A minibinder for a DtxR family regulator from Amorphus

A phenylalanine near the start of the chain is the most distinctive residue at this site on a manganese-dependent DtxR family transcriptional regulator from Amorphus. Its large hydrophobic ring shares a helix with aspartates, alanines and an arginine, while loops and other helices complete the surface.

The target sequence, which may be one domain of the protein, is: MHLTDQEFDVLAALARLHNDHGEYIAADTLAGTVSGSDRRVVANVLHGLSDKQCVEFDDQDRVTITEAGAAALKAI

The starting design, a 93-residue minibinder, is: SMEEVKRKFKEFEKRTEEVIEELKRRANGKNAPSQLEKIKIAKNLVKEVKKAVDAGFKVTLRIRRDGDWAVLTAVYVDEKGKLIPLIAHINLN

Predicted starting complex, target first:
Amino acid sequence: MHLTDQEFDVLAALARLHNDHGEYIAADTLAGTVSGSDRRVVANVLHGLSDKQCVEFDDQDRVTITEAGAAALKAI
Amino acid sequence: SMEEVKRKFKEFEKRTEEVIEELKRRANGKNAPSQLEKIKIAKNLVKEVKKAVDAGFKVTLRIRRDGDWAVLTAVYVDEKGKLIPLIAHINLN
Repeated sequence: MHLTDQEFDVLAALARLHNDHGEYIAADTLAGTVSGSDRRVVANVLHGLSDKQCVEFDDQDRVTITEAGAAALKAI
Repeated sequence: SMEEVKRKFKEFEKRTEEVIEELKRRANGKNAPSQLEKIKIAKNLVKEVKKAVDAGFKVTLRIRRDGDWAVLTAVYVDEKGKLIPLIAHINLN
């Protein structure tokens, strides 16, 4: 699995929030913790991560990291 | 190998010092306290990453520049199998 630098940064930020707050994190909350703070950019990155099966969305625009996402962060 | 991790950590330290120097270069009367706090954040991150490297964990390290932002990221798996991300998002202004 290859992640762009932006995808890696967003996914790592999600993993940190997951550790602190539990399974599902509001996409707006995540956007507030990522550089640039542009909600639309983060949303596009999250959709790219979802296409790569590294995150899952629920019905309430909340997102969680998957096992594939965790593995992608551990890749060197 | 842990030799490669240690080599990458030394590069991470060097690149983080470059971020710190840029924060200093951009400091002015308006932002000096903020720049000092950002320098502390960067130094604390490196200290925490060093602890993980010294403990023998295989840490994945990245530094990215995105305009006026520097993003410093370290990820490792701790002794309990938990994924640990260490992250600093630093606006250089």

Nothing here comes from a binding experiment: every structure and every effect is a prediction. Each candidate is made from the working design, the best so far, and compared with it. Substitutions are always in the binder. At the outset, the model cannot place the binder on the target with confidence.

The first candidate, Val71 to Glu, is a poorer predicted binder. It puts a negative charge in place of a small hydrophobic group on the binder's second strand. Neither version has a dependable pose, so contacts cannot explain the difference.

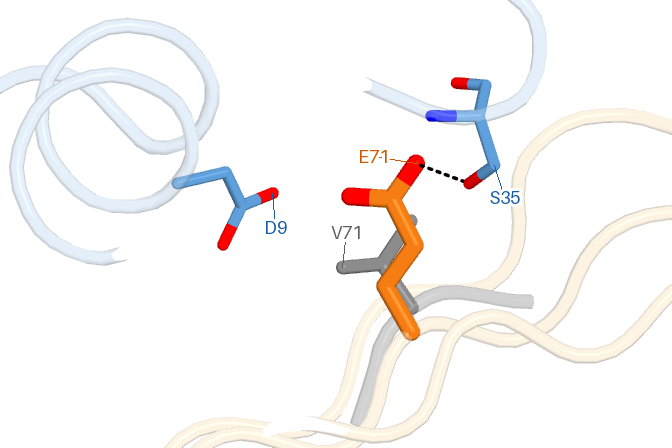
Val71 to Glu with target Asp9 and Ser35, the old side chain gray, the new one orange and the target's residues blue. The close-ups each come from a single predicted structure, whose polar contacts are dashed; a bond that most other predictions lack is treated as absent in the text.

With Arg62 to Glu, Arg64 to Gln and Val75 to Tyr together, predicted affinity is lower. The first strand loses two positive charges and gains a negative one, and the second gains a bulky ring. Placement remains uncertain, and no single substitution can be blamed.

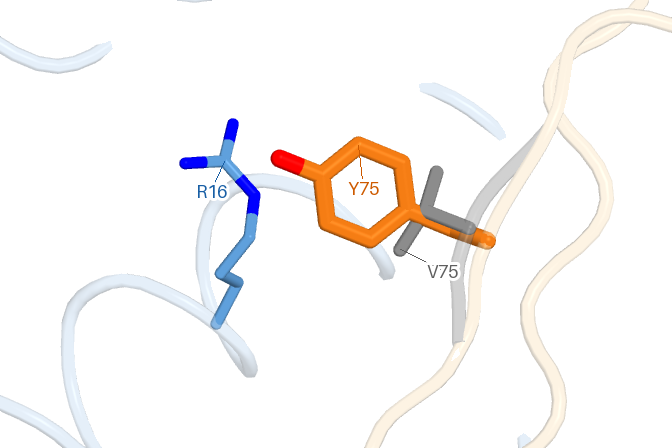
Val75 to Tyr with target Arg16, the old binder laid onto the new pose.

Pro85 to Ala is predicted to bind worse. Alanine frees the backbone of the third strand from proline's ring and offers less hydrocarbon surface, but without a reliable pose it is unclear whether either matters.

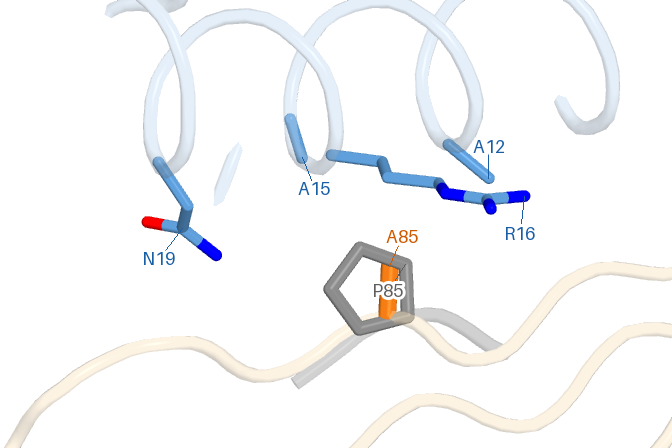
Pro85 to Ala with target Ala12, Ala15, Arg16 and Asn19.

Trp69 to Thr leaves predicted affinity about the same. Removing this large ring from the second strand does not settle the binder's position, and tryptophan stays.

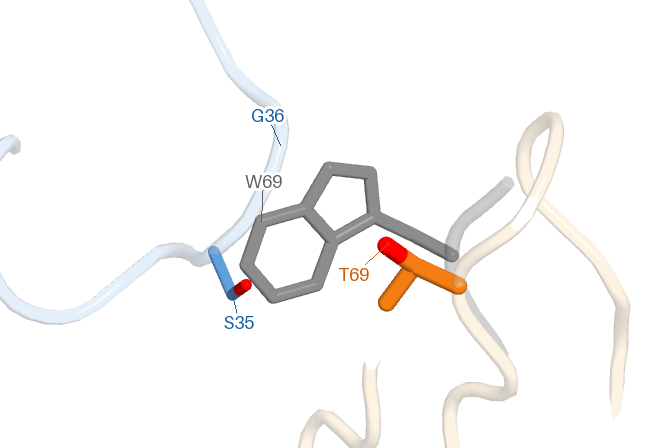
Trp69 to Thr with target Ser35 and Gly36.

Thr73 to Asn, also on the second strand, makes the binder less likely to bind, by the model. Asparagine is more polar and lacks the branched shape that suits a strand, a possible reason that the uncertain poses cannot confirm.

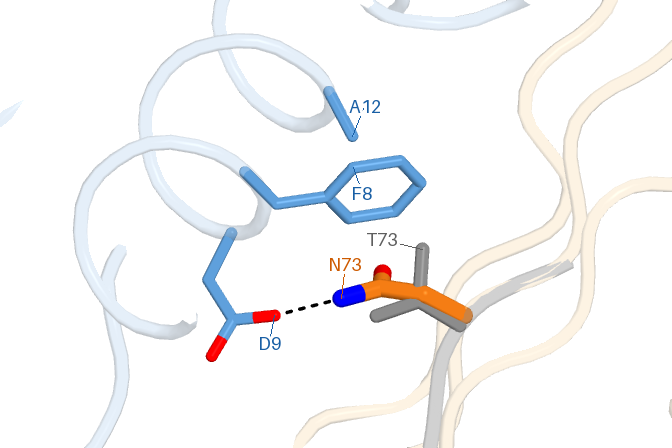
Thr73 to Asn with target Phe8, Asp9 and Ala12.

Leu83 to Gln gives a poorer predicted binder. An amide replaces a hydrophobic tip on the third strand, again with no trustworthy contacts before or after.

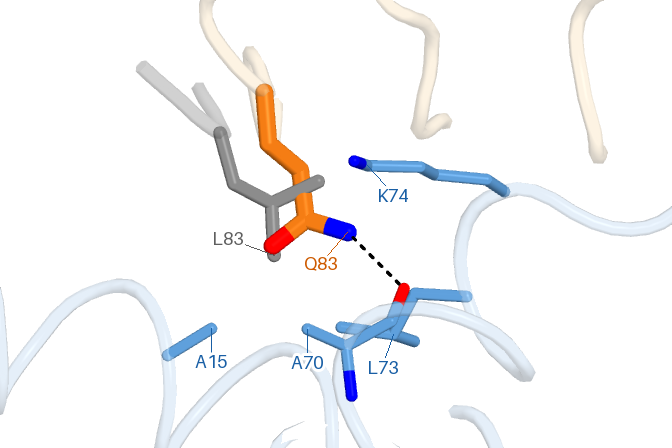
Leu83 to Gln with target Ala15, Ala70, Leu73 and Lys74.

For His89 to Arg, predicted binding is essentially unchanged. The model does now place the binder, with this third-strand arginine lying against the target's Thr33, Val34 and Ser35 and hydrogen bonding to the backbone of the latter two. These contacts bring no overall gain, so histidine is kept.

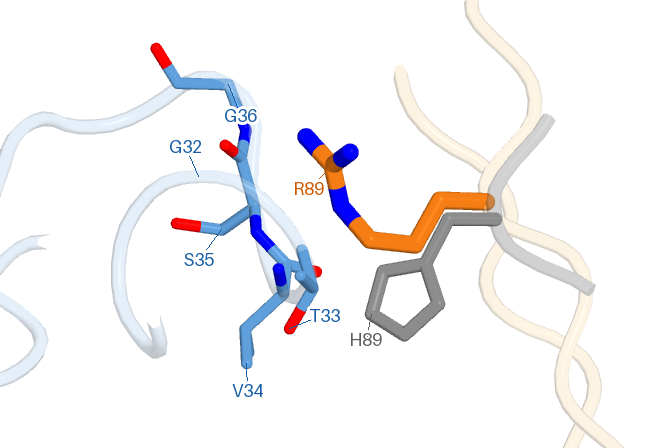
His89 to Arg with target Gly32, Thr33, Val34, Ser35 and Gly36.

Lys82 to Tyr is predicted to bind about as well as the working design. Trading a flexible, charged side chain for a ring on the third strand leaves the pose unresolved, and the starting sequence remains in place.

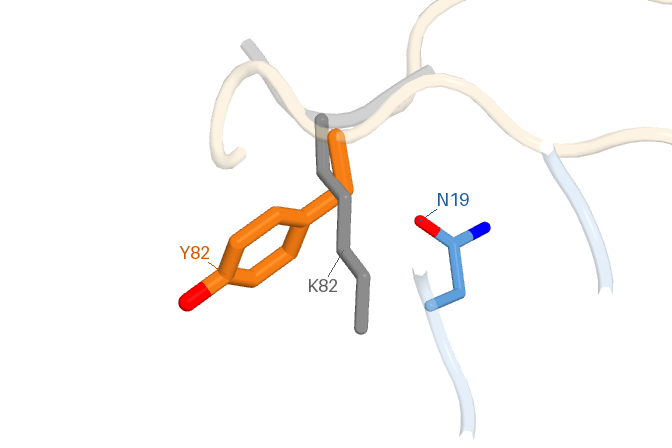
Lys82 to Tyr with target Asn19.

Lys58 to Leu is a better predicted binder and becomes the working design. The binder now has a defined pose, in which this loop residue only grazes the target's terminal Ile76. Removing a charge beside a hydrophobic residue may help, but so slight a contact does not account for the gain.

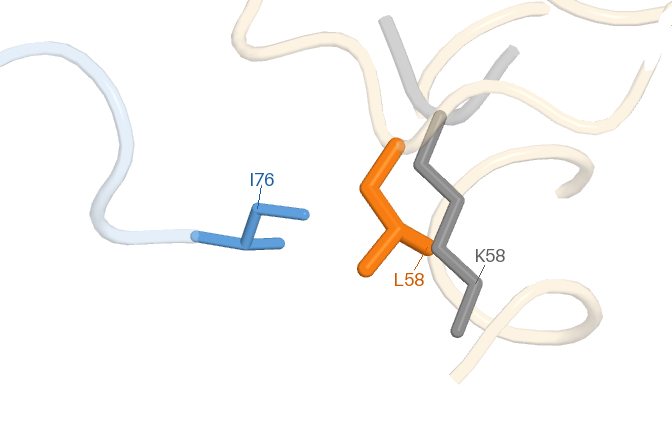
Lys58 to Leu with target Ile76.

With Thr73 to Ile, predicted affinity is much higher, and the substitution is carried forward. Threonine rested against the target's Phe8 and hydrogen bonded to its Asp9. Isoleucine gives up that bond and packs against both residues, while the binder's His89 gains a hydrogen bond to Asp9. The likely lesson is that the ring of Phe8 favors a hydrophobic neighbor, provided the aspartate finds a polar partner elsewhere. Isoleucine also keeps threonine's branching, and this reading fits the earlier result with asparagine.

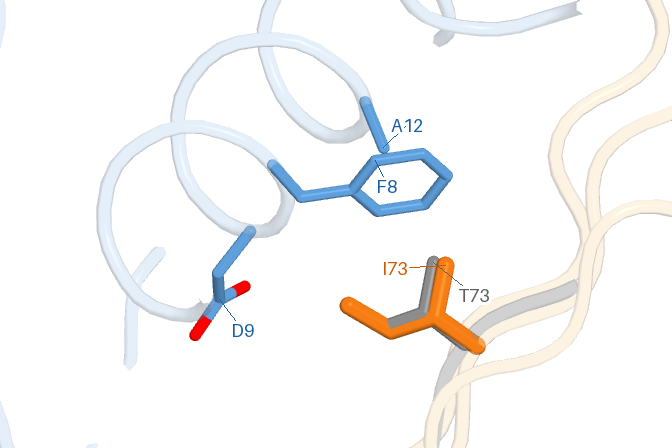
Thr73 to Ile with target Phe8, Asp9 and Ala12.

Arg62 to Lys is predicted to destabilize the complex. Arginine, on the first strand, forms a salt bridge with the target's Asp5 and lies against its Phe8, whereas lysine keeps only the contact with the ring. Positive charge alone seems insufficient, probably because arginine's longer reach and broad guanidinium group are needed to meet the carboxylate.

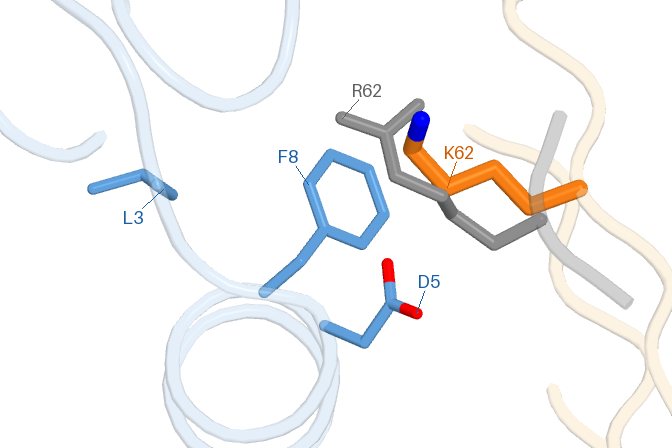
Arg62 to Lys with target Leu3, Asp5 and Phe8.

Lys82 to Asn is predicted to bind worse. Lysine lies along the target's Asn19, while the shorter asparagine makes no lasting contact, and a new touch between binder Ile73 and target Ala12 does not compensate. Since tyrosine was neutral here, albeit in an unplaced binder, size may matter more than charge.

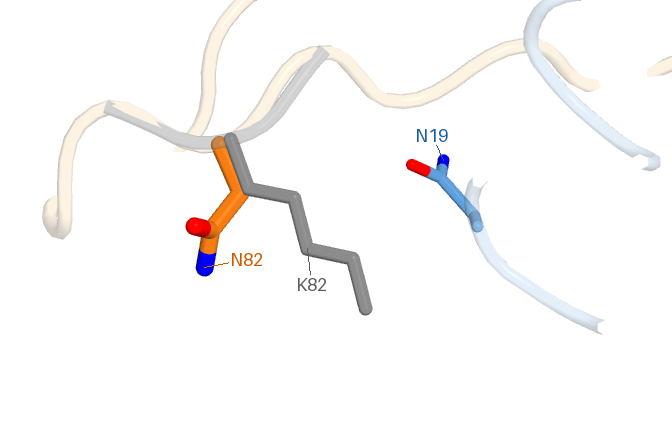
Lys82 to Asn with target Asn19.

Ile87 to Gln is predicted to stabilize the complex and joins the working design. From the third strand, isoleucine packed against the target's Ala12, Ala13 and Arg16. Glutamine still covers both alanines and adds hydrogen bonds to the target's Asp9 and Arg16 and to the backbone of Asp9 and Ala13. The binder's His89 also settles against Asp9. An amide both donates and accepts hydrogen bonds, which plausibly suits a small nonpolar patch flanked by opposite charges.

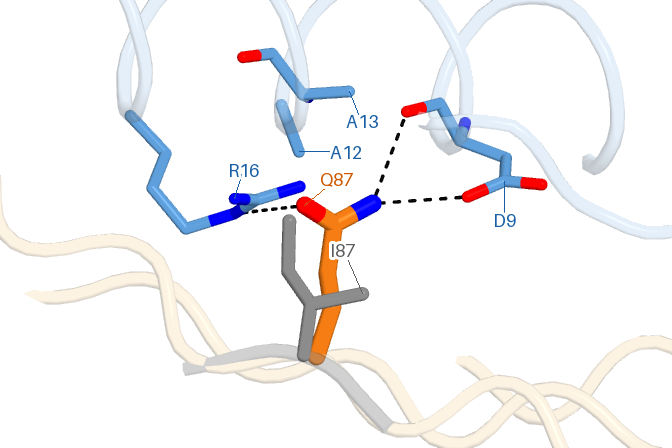
Ile87 to Gln with target Asp9, Ala12, Ala13 and Arg16.

Gln87 to Leu yields a far poorer predicted binder. Leucine touches the same target residues as isoleucine did and makes none of glutamine's hydrogen bonds. Elsewhere, binder Arg62 loses a hydrogen bond to the backbone of target Leu3, binder Arg64 leaves target Gln6, and binder Pro85 leaves target Ala12, although His89 gains a bond to the target's Ser35 backbone. With both hydrophobic residues trailing glutamine, its polar network appears to help seat the whole sheet.

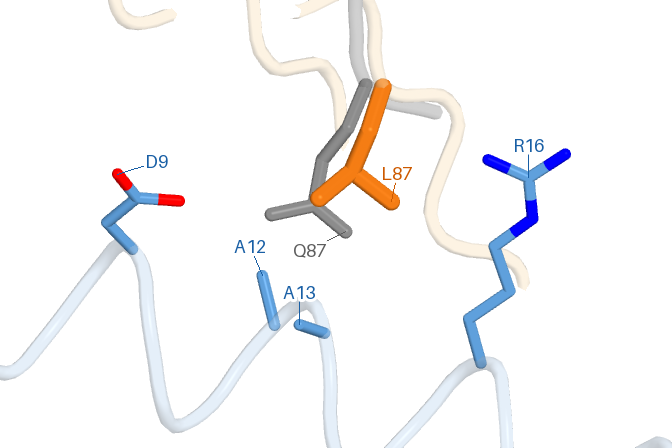
Gln87 to Leu with target Asp9, Ala12, Ala13 and Arg16.

Pro85 to Ala, now made in the current working design, is predicted to bind much worse. Proline fits against the target's Ala12, Ala15 and Arg16, of which alanine retains only Arg16. The binder's Arg62 and Arg64 again lose their contacts with the target's Leu3 backbone and Gln6. In this setting, the ring seems to fill a shallow space and steady the binder's position.

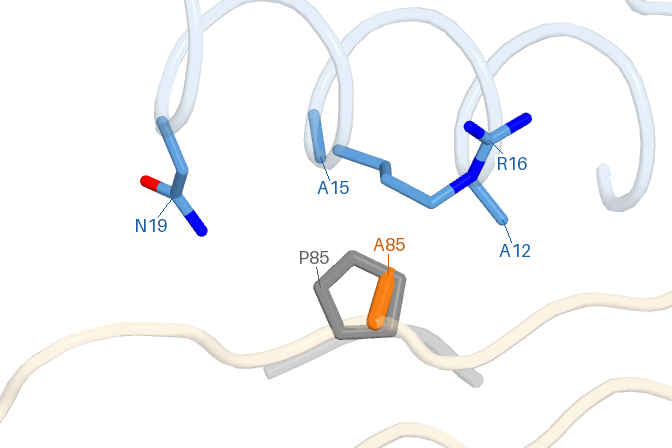
Pro85 to Ala with target Ala12, Ala15, Arg16 and Asn19.

Leu83 to His is much less likely to bind, by the model. Leucine nestles against the target's Ala70 and Lys74, and its backbone hydrogen bonds to the target's Asn19. With histidine, the binder can no longer be placed reliably. A flat, polar ring is presumably a poor match for a recess lined by a methyl group and lysine's hydrocarbon stem.

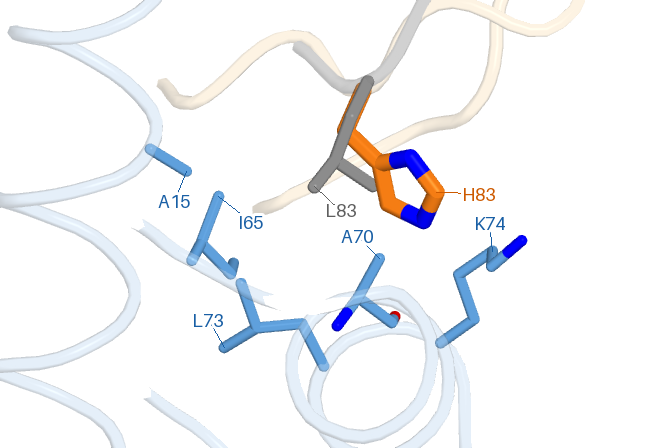
Leu83 to His with target Ala15, Ile65, Ala70, Leu73 and Lys74, the variant laid onto the earlier design's pose.

With Leu83 to Phe, predicted affinity is also far lower. A dependable pose is lost again, even though the side chain remains hydrophobic. Taken with glutamine and histidine, this suggests that the recess asks for leucine's size and shape as well as its nonpolar character.

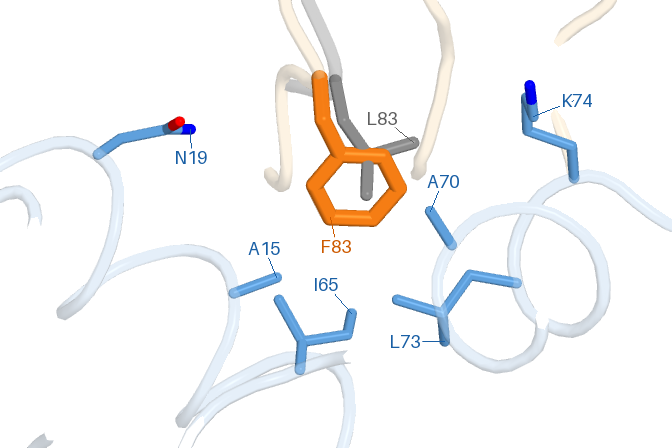
Leu83 to Phe with target Ala15, Asn19, Ile65, Ala70, Leu73 and Lys74.

Arg64 to Tyr, Asp66 to Asn and Pro85 to Ala together give a better predicted binder, and all three are kept. On the first strand, Arg64 had a salt bridge with the target's Asp9 and lay against its Asp5 and Gln6. Tyrosine packs against both aspartates and hydrogen bonds to Asp9 and the Asp5 backbone. Binder Asp66 only brushed the target's Gly36, whereas asparagine hydrogen bonds to that residue's backbone and to target Ser37, perhaps because its amide can donate where a carboxylate cannot. Ala85 touches only the target's Ala12. Because alanine alone lowered predicted affinity, the first-strand substitutions probably offset or remove its cost, but their shares cannot be separated.

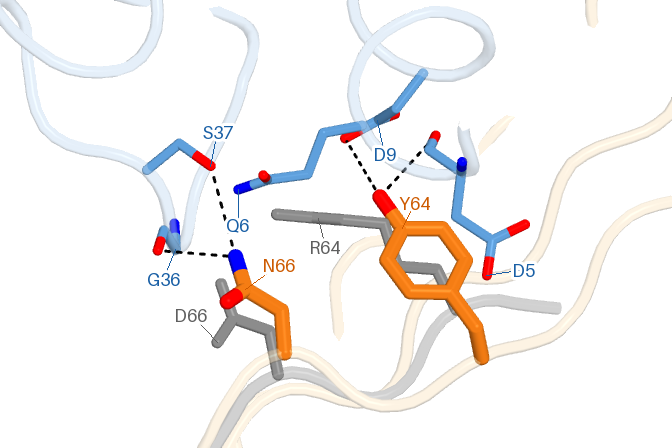
Arg64 to Tyr and Asp66 to Asn with target Asp5, Gln6, Asp9, Gly36 and Ser37.

This candidate is the best overall, with a confidently modelled interface and far higher predicted affinity than the start. It carries Leu58, Tyr64, Asn66, Ile73, Ala85 and Gln87, and its sequence is: SMEEVKRKFKEFEKRTEEVIEELKRRANGKNAPSQLEKIKIAKNLVKEVKKAVDAGFLVTLRIYRNGDWAVLIAVYVDEKGKLIALQAHINLN

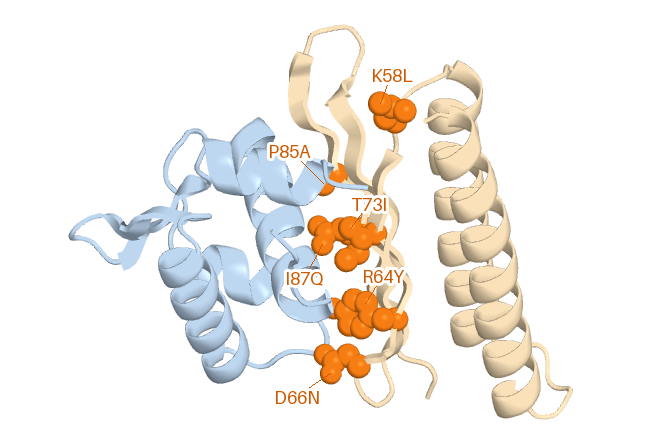
The whole final complex, with the target pale blue, the binder pale orange and side chains that differ from the start as orange spheres.

The predictions favor a three-stranded binder face that covers the target's Phe8 with hydrophobic surface and supplies polar partners to the charges around it. The ring is met by binder Ile73, with Thr60, Arg62 and Val75 alongside. Target Asp5 favors arginine at binder position 62, and target Asp9 takes hydrogen bonds from binder Tyr64, Gln87 and His89, with the glutamine also reaching target Arg16. At one edge, binder position 83 needs a compact aliphatic side chain like leucine against target Ala70 and Lys74, and position 82 one long enough to reach target Asn19. At the other, binder Asn66 and Trp69 meet the target's loop around Gly36, though the evidence for each is weaker.

The predictions argue against polar residues at binder position 73, lysine at 62, a short side chain at 82, rings or an amide at 83, and purely hydrophobic residues at 87. They favor keeping proline at 85 over an isolated change to alanine, which is tolerated only in the company of Tyr64 and Asn66.